The target is a bacterial cupin type-1 domain-containing protein.

Target sequence: MSVPTRHESEVEALDLPGRRLQWLVNNGGIAAAHCSVCRILVAPGDKVSPAHSHPNGEEVIYIMSGSGRVLVAGEVAPVSAGSVVLFPKGAIHMLHNTSAVEMEVVCFFAPPTGLDNYVTHEGVDFPD

Starting antibody Fv, each chain numbered sequentially: VH: EVQLLESGGGLVQPGGSLRLSCAASGFLFGYYLMNWVRQAPGKGLEWVSSIFGNGISIYYADSVKGRFTISRDNSKNTLYLQMNSLRAEDTAVYYCAGAKAYYSFDVWGQGTTVTVSS VL: DIQMTQSPSSLSASVGDRVTITCRSSQRIGYDLNWYQQKPGKAPKLLIFVASRLQSGVPSRFRGSGSETDFTLTISGLQPEDSATYYCQQNLNYPFTFGGGTKVEIK

Here is the predicted structure of the unmutated complex.
Amino acid sequence: MSVPTRHESEVEALDLPGRRLQWLVNNGGIAAAHCSVCRILVAPGDKVSPAHSHPNGEEVIYIMSGSGRVLVAGEVAPVSAGSVVLFPKGAIHMLHNTSAVEMEVVCFFAPPTGLDNYVTHEGVDFPD
Amino acid sequence: EVQLLESGGGLVQPGGSLRLSCAASGFLFGYYLMNWVRQAPGKGLEWVSSIFGNGISIYYADSVKGRFTISRDNSKNTLYLQMNSLRAEDTAVYYCAGAKAYYSFDVWGQGTTVTVSS
Amino acid sequence: DIQMTQSPSSLSASVGDRVTITCRSSQRIGYDLNWYQQKPGKAPKLLIFVASRLQSGVPSRFRGSGSETDFTLTISGLQPEDSATYYCQQNLNYPFTFGGGTKVEIK
């Protein structure tokens, strides 16, 4: 059997509000039974918009580079390269790049995610 | 502190209507999935309905679908349950409950009693 | 609908005892299982979520375990204030169904 592998340079990017996104595992990436993985790029000053929740599972994000803040269930915390953040199942969240450089993030979902796992919460934003 | 306070319960005849309210304080109401859970006298807990923080994503138990309407007003920190076409089996204590994550109901009100009888 | 079966329906035990309550789901639910405590005349209180995670402020004598279809709530060193009815609830899919409850009485 061959090793399932794919370089991010081979993956088409999607332009979404506040980020560019590449599906690495599932959703057109490598097929897997129990998770989805995407990579996102967030431009300086951008927010992953709108605020949303994942009703069917958890999301874990790992900040590869850049810095900013997260909003999770009404609480705000700073993040930087090397930070990991848990977005609990059903919790409203938002990521904000507050720096002058692009933020690169790897996002893990369990179980696998899709459009039916995305509930938007218009009007929710960072309190500032 | 964190509080949920239900009101609007009472005695009503079969086929009648009631509107329950749940006033929230001490937490960020708009971040919570809000729920109604009922408990008939001497019985266990039964989930009735849920409404997401966006006020749009709504779910009902089959036993109340078409008769009950859940709603919320985030500017007033208030959850509502409009109950129409009430039946004897709707007799229960009605609790409002909130979940900010994992659909774990970590905030509960004291309950309001609805009695449906002739 | 996912059916939740609790056992026993009631039990009586002495202060200091270890008690075990079981909850079985009619289908696999992963770890999407909560436990609640309800004292007479009071609202339920969340004890355990995600099958085994202790809610803030809940004493460490409470422990949740299990996955998929078989779940257990254990109280190690039962205290007088633990006299209550305990409910499990699955939260994988709507309707969020509860078990029938287990009444724990102190002898």

All structures and binding changes here are computed predictions, and none has been checked by experiment.

## Design 1

Heavy Ala101 in CDR-H3 rests against target Pro88. What does heavy A101F do?

Predicted binding is stronger, and this becomes the baseline. The phenylalanine keeps target Pro88 and adds Ala91, probably burying more nonpolar surface on that loop.

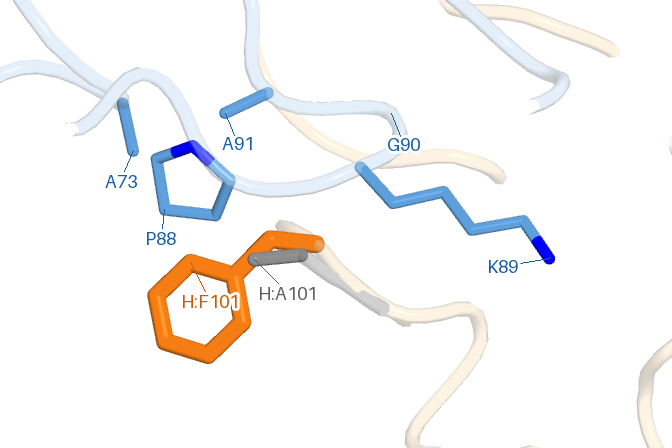
Heavy A101F near target Pro88 and Ala91, with the old side chain gray, the new one orange and target residues blue. Dashes in these pictures mark polar contacts in a single prediction; the discussion ignores those that don't recur across predictions.

## Design 2

Heavy Asn54 in CDR-H2 hydrogen-bonds to target Thr120 and His121, while heavy Tyr102 hydrogen-bonds to target Glu58 and the Lys89 backbone. How do heavy N54V and Y102I fare together?

They bring a large predicted loss, with no reliably modelled complex. Neither new side chain can hydrogen-bond, a plausible cause, though their effects cannot be separated.

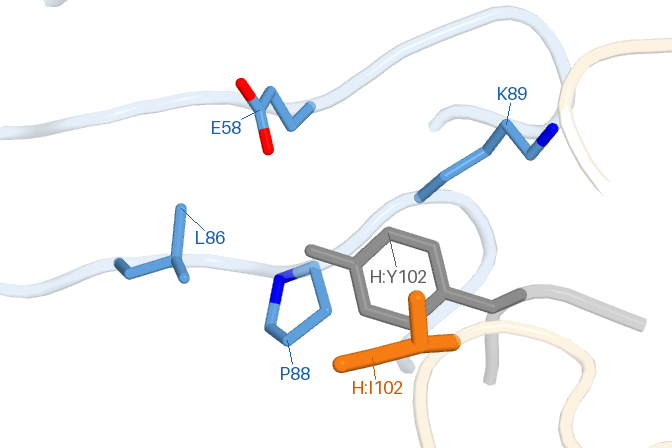
Heavy Y102I near target Glu58, Pro88 and Lys89.

## Design 3

Heavy Tyr31 in CDR-H1 lies against target Leu71, Ala73, Gly74, Ile92 and Val124, and heavy Gly53 grazes target His121. What follows from heavy Y31M with G53S?

The predicted effect is strongly negative, and the binder's placement becomes uncertain. This nonpolar patch may need a flat ring, or serine may crowd CDR-H2.

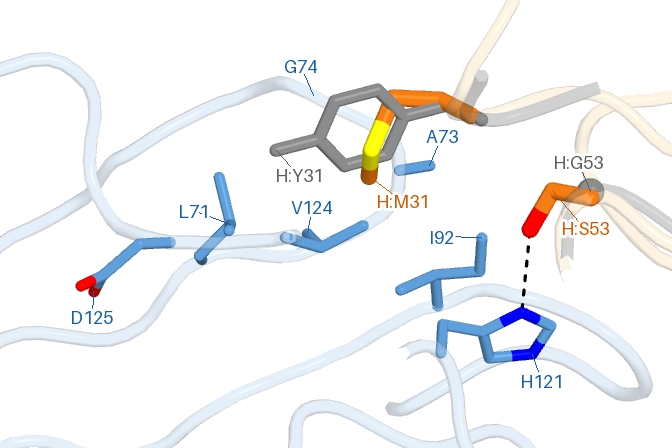
Heavy Y31M and G53S near target Leu71, Ile92 and His121.

## Design 4

Heavy Y31F removes a hydroxyl at that patch, and heavy F101Y adds one to the ring touching target Pro88 and Ala91. Which way does binding move?

The pair comes out ahead in the prediction and is carried forward. Heavy Phe31 keeps the whole patch, suggesting the hydroxyl is dispensable, while heavy Tyr101 also reaches target Ala73. Either could supply the gain.

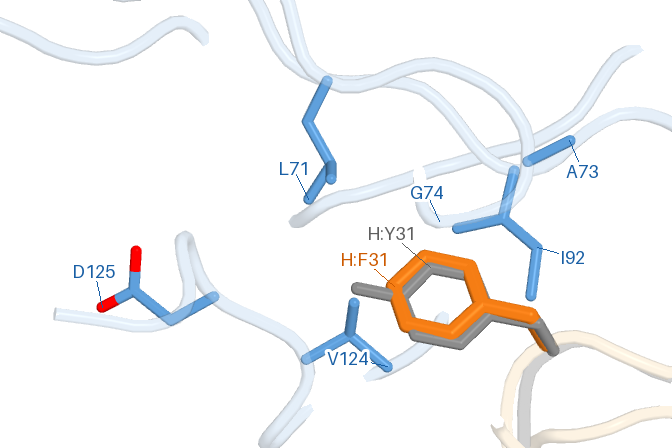
Heavy Y31F near target Leu71, Ile92 and Val124.

## Design 5

Heavy Phe31 now covers the patch around target Leu71 and Ile92. What happens with heavy F31L alone?

Predicted binding is far weaker, and no convincing complex emerges. Leucine is also hydrophobic, so the ring's breadth and shape probably matter.

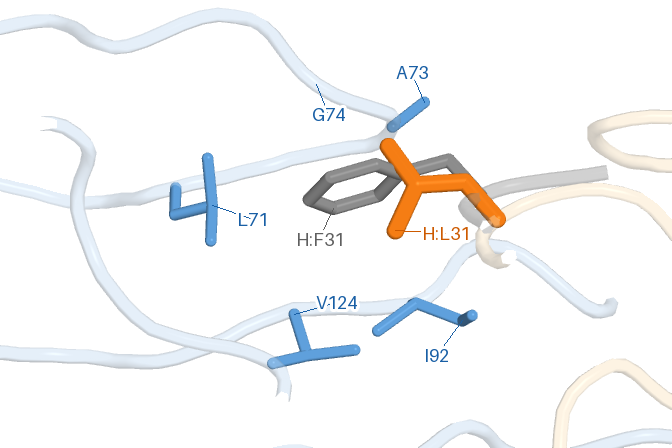
Heavy F31L near target Leu71, Ile92 and Val124.

## Design 6

Heavy Gly30 only brushes target Ile92. What is the effect of heavy G30F?

The design falls far behind in the prediction. The ring contacts target Ile92, His121 and Val124, but heavy Tyr102 loses its packing against target Glu58. Added bulk may shift the fit elsewhere.

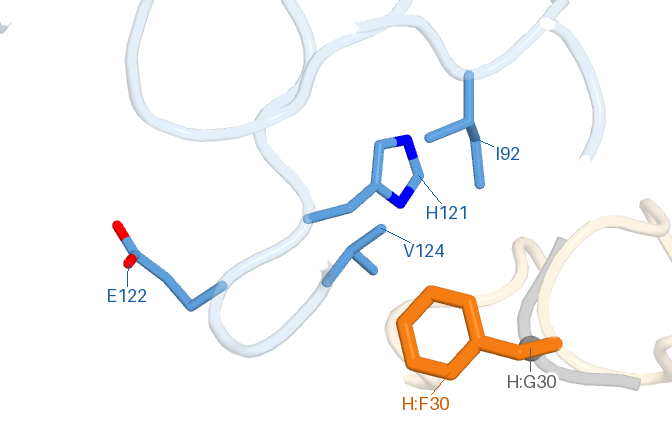
Heavy G30F near target Ile92, His121 and Val124.

## Design 7

Light Asn91 in CDR-L3 makes marginal contact with target Lys89. How does light N91W compare?

Its predicted effect is negative. Tryptophan does lie against target Lys89, so the contacts do not explain the loss.

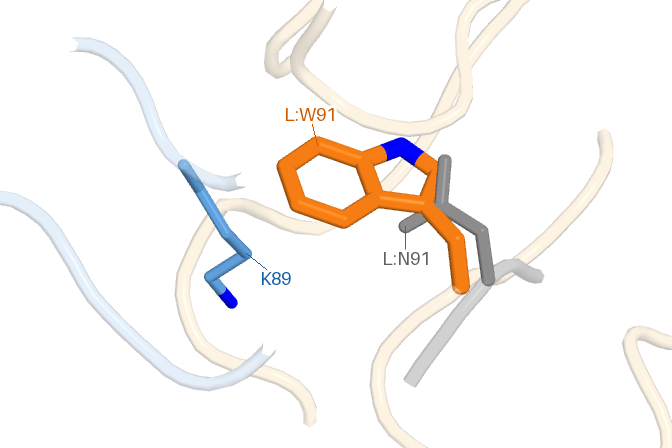
Light N91W near target Lys89.

## Design 8

Heavy Lys100 touches target Ala73, and light Arg53 in CDR-L2 forms a salt bridge with Glu58 on a target strand. What about heavy K100Y with light R53H?

Predicted binding is much weaker, with no dependable pose. Histidine, shorter and mostly neutral, probably cannot keep the salt bridge, though the bulky tyrosine may also contribute.

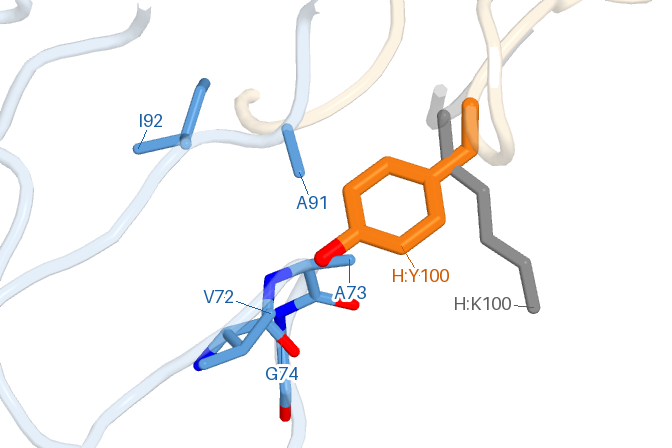
Heavy K100Y, laid onto the earlier pose, near target Ala73.

## Design 9

Heavy Phe31 covers the nonpolar patch, sharing target Ala73 with heavy Lys100. What do heavy F31N and K100Q produce?

The result is a large predicted loss, and the interface cannot be modelled confidently. Losing the ring is a likely cause, given heavy F31L, but glutamine's share is unknown.

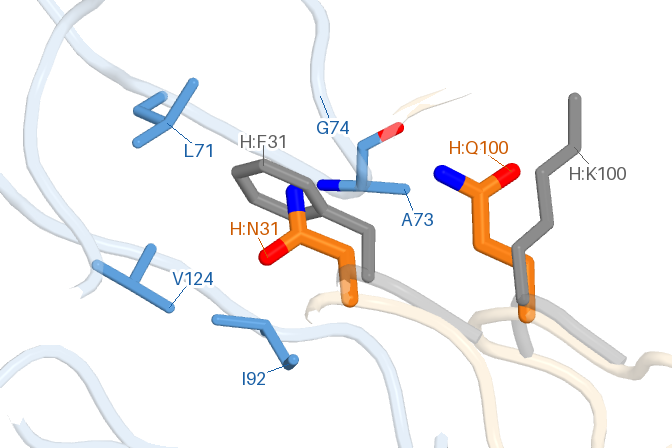
Heavy F31N and K100Q, laid onto the earlier pose, near target Ala73 and Ile92.

## Design 10

Heavy Phe52 contacts target Pro55 and Val119, and heavy Tyr101 contacts target Ala73, Pro88 and Ala91. Where do heavy F52E and Y101A lead?

They give a predicted gain and form the new baseline. Heavy Glu52 just skims target Val119 and His121, and heavy Ala101 keeps only target Pro88. Heavy Tyr103 loses its hydrogen bond to target Pro55 but now touches Gly90, while light Asn91 gains a backbone hydrogen bond to target Lys89. Smaller side chains may let the binder resettle, but neither substitution can be credited alone.

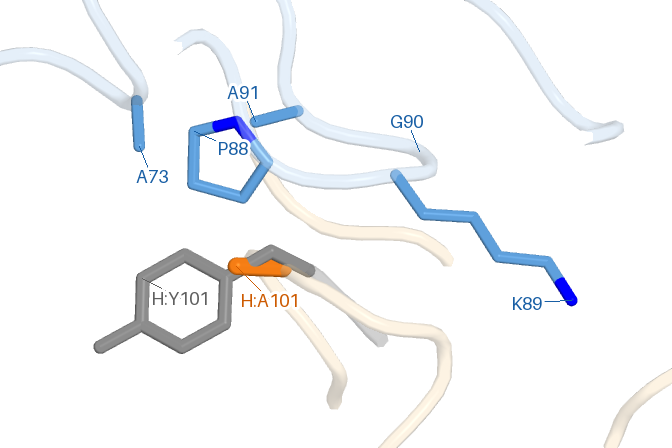
Heavy Y101A near target Ala73, Pro88 and Ala91.

## Design 11

Heavy Gly30 grazes target Ile92, and light Asp32 in CDR-L1 forms a salt bridge with target Lys89. How does heavy G30I with light D32F fare?

It comes out far behind in the prediction, without a trustworthy pose. Crowding at heavy position 30, an unpaired target lysine, or both could be responsible.

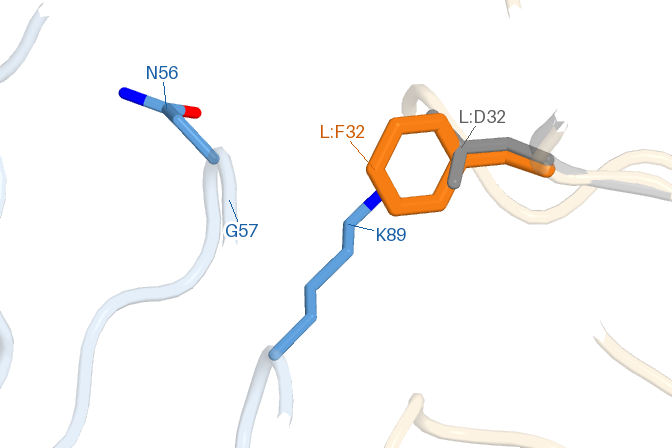
Light D32F, laid onto the earlier pose, near target Gly57 and Lys89.

## Design 12

Light Asp32 pairs with target Lys89, which light Leu92 scarcely reaches. What happens with light D32Y and L92D?

The predicted effect is positive, and both substitutions join the baseline. Light Tyr32 lies against target Lys89, while light Asp92 gives that lysine a salt bridge and a backbone hydrogen bond. Light Asn91 loses its own bond. Moving the charge seems to preserve the pairing while adding aromatic packing.

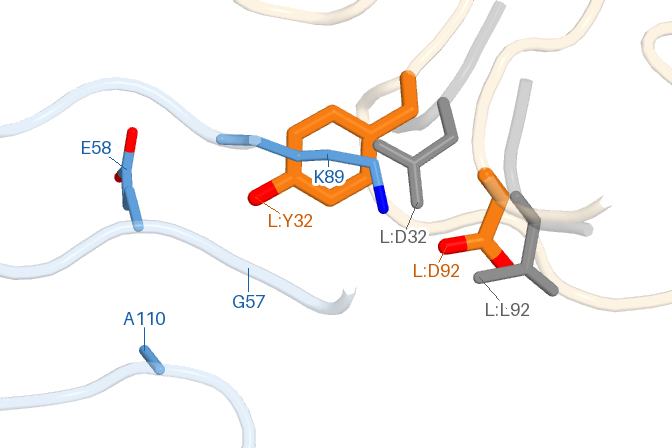
Light D32Y and L92D near target Glu58 and Lys89.

## Design 13

Heavy Gly30 brushes target Ile92, and light Asp92 now holds target Lys89. What do heavy G30N and light D92F do?

Predicted binding is about unchanged, so the baseline stays. Heavy Asn30 grazes target Ile92 and Val124, and light Phe92 keeps the backbone hydrogen bond without the salt bridge. The bridge may be dispensable, or its loss may be offset.

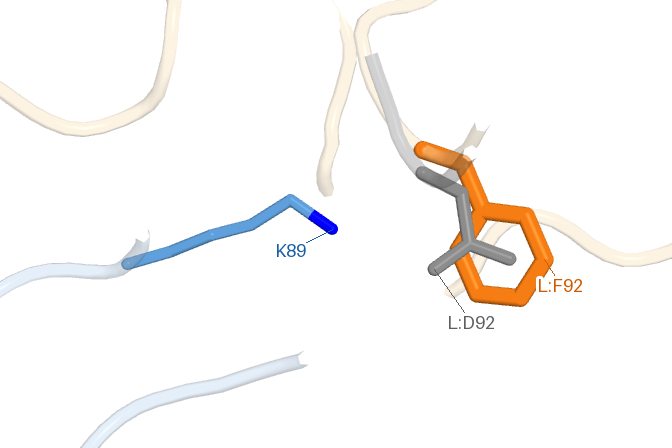
Light D92F near target Lys89.

## Design 14

Heavy Tyr103 rests on target Pro55, Lys89 and Gly90, and light Tyr32 flanks the same lysine. How do heavy Y103N and light Y32D compare?

Predicted binding is weaker. Heavy Asn103 hardly reaches the target. Light Asp32 and Asn91 regain their bonds to target Lys89, but light Asp92 loses its own. Polar contacts are merely exchanged, so lost aromatic packing is the likely cost.

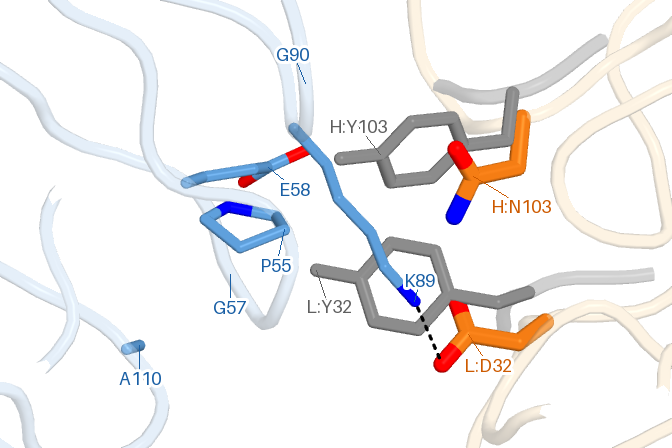
Heavy Y103N and light Y32D near target Pro55, Lys89 and Gly90.

## Design 15

Heavy Phe31 covers the nonpolar patch, while heavy Glu52 skims target Ser53, Val119 and His121. What follows from heavy F31D with E52G?

A large predicted loss follows, leaving the complex uncertain. Replacing a ring with a charge on nonpolar surface is probably costly, and glycine may also loosen CDR-H2.

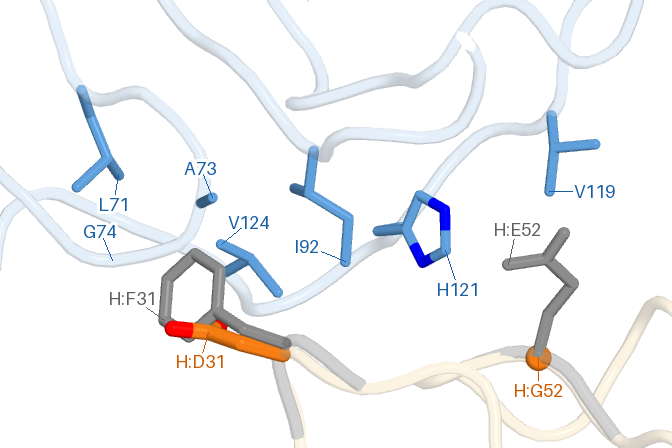
Heavy F31D and E52G, laid onto the earlier pose, near target Ile92 and Val119.

## What the target wants

Design 12 is the best overall, with predicted binding far stronger than at the start. It carries heavy Y31F and F52E and light D32Y and L92D, with heavy position 101 back at alanine.

Final sequence: VH: EVQLLESGGGLVQPGGSLRLSCAASGFLFGFYLMNWVRQAPGKGLEWVSSIEGNGISIYYADSVKGRFTISRDNSKNTLYLQMNSLRAEDTAVYYCAGAKAYYSFDVWGQGTTVTVSS VL: DIQMTQSPSSLSASVGDRVTITCRSSQRIGYYLNWYQQKPGKAPKLLIFVASRLQSGVPSRFRGSGSETDFTLTISGLQPEDSATYYCQQNDNYPFTFGGGTKVEIK

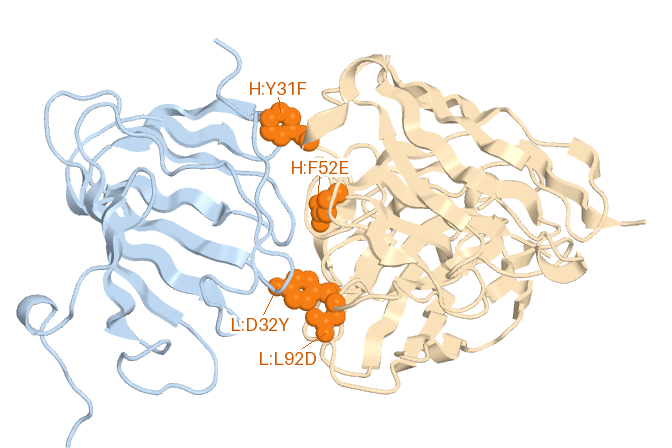
The final complex, with the target pale blue, the binder pale orange and changed side chains as orange spheres.

The predictions favor an aromatic ring at heavy position 31, over target Leu71, Ile92 and Val124. Around target Lys89, they favor packing from heavy Tyr103 and light Tyr32, plus a backbone hydrogen bond from light position 92, where aspartate fits but its charge may be optional.

They also support keeping the hydrogen bonds of heavy Asn54 to target Thr120 and His121 and of heavy Tyr102 to target Glu58, along with heavy Lys100 and light Arg53, although this evidence comes only from paired substitutions. Heavy position 101 accepts alanine or a ring, depending on context, and heavy position 52 need not be aromatic.

The predictions disfavor nonaromatic residues at heavy position 31 and bulky ones at heavy position 30 or light position 91, even where that bulk adds contacts.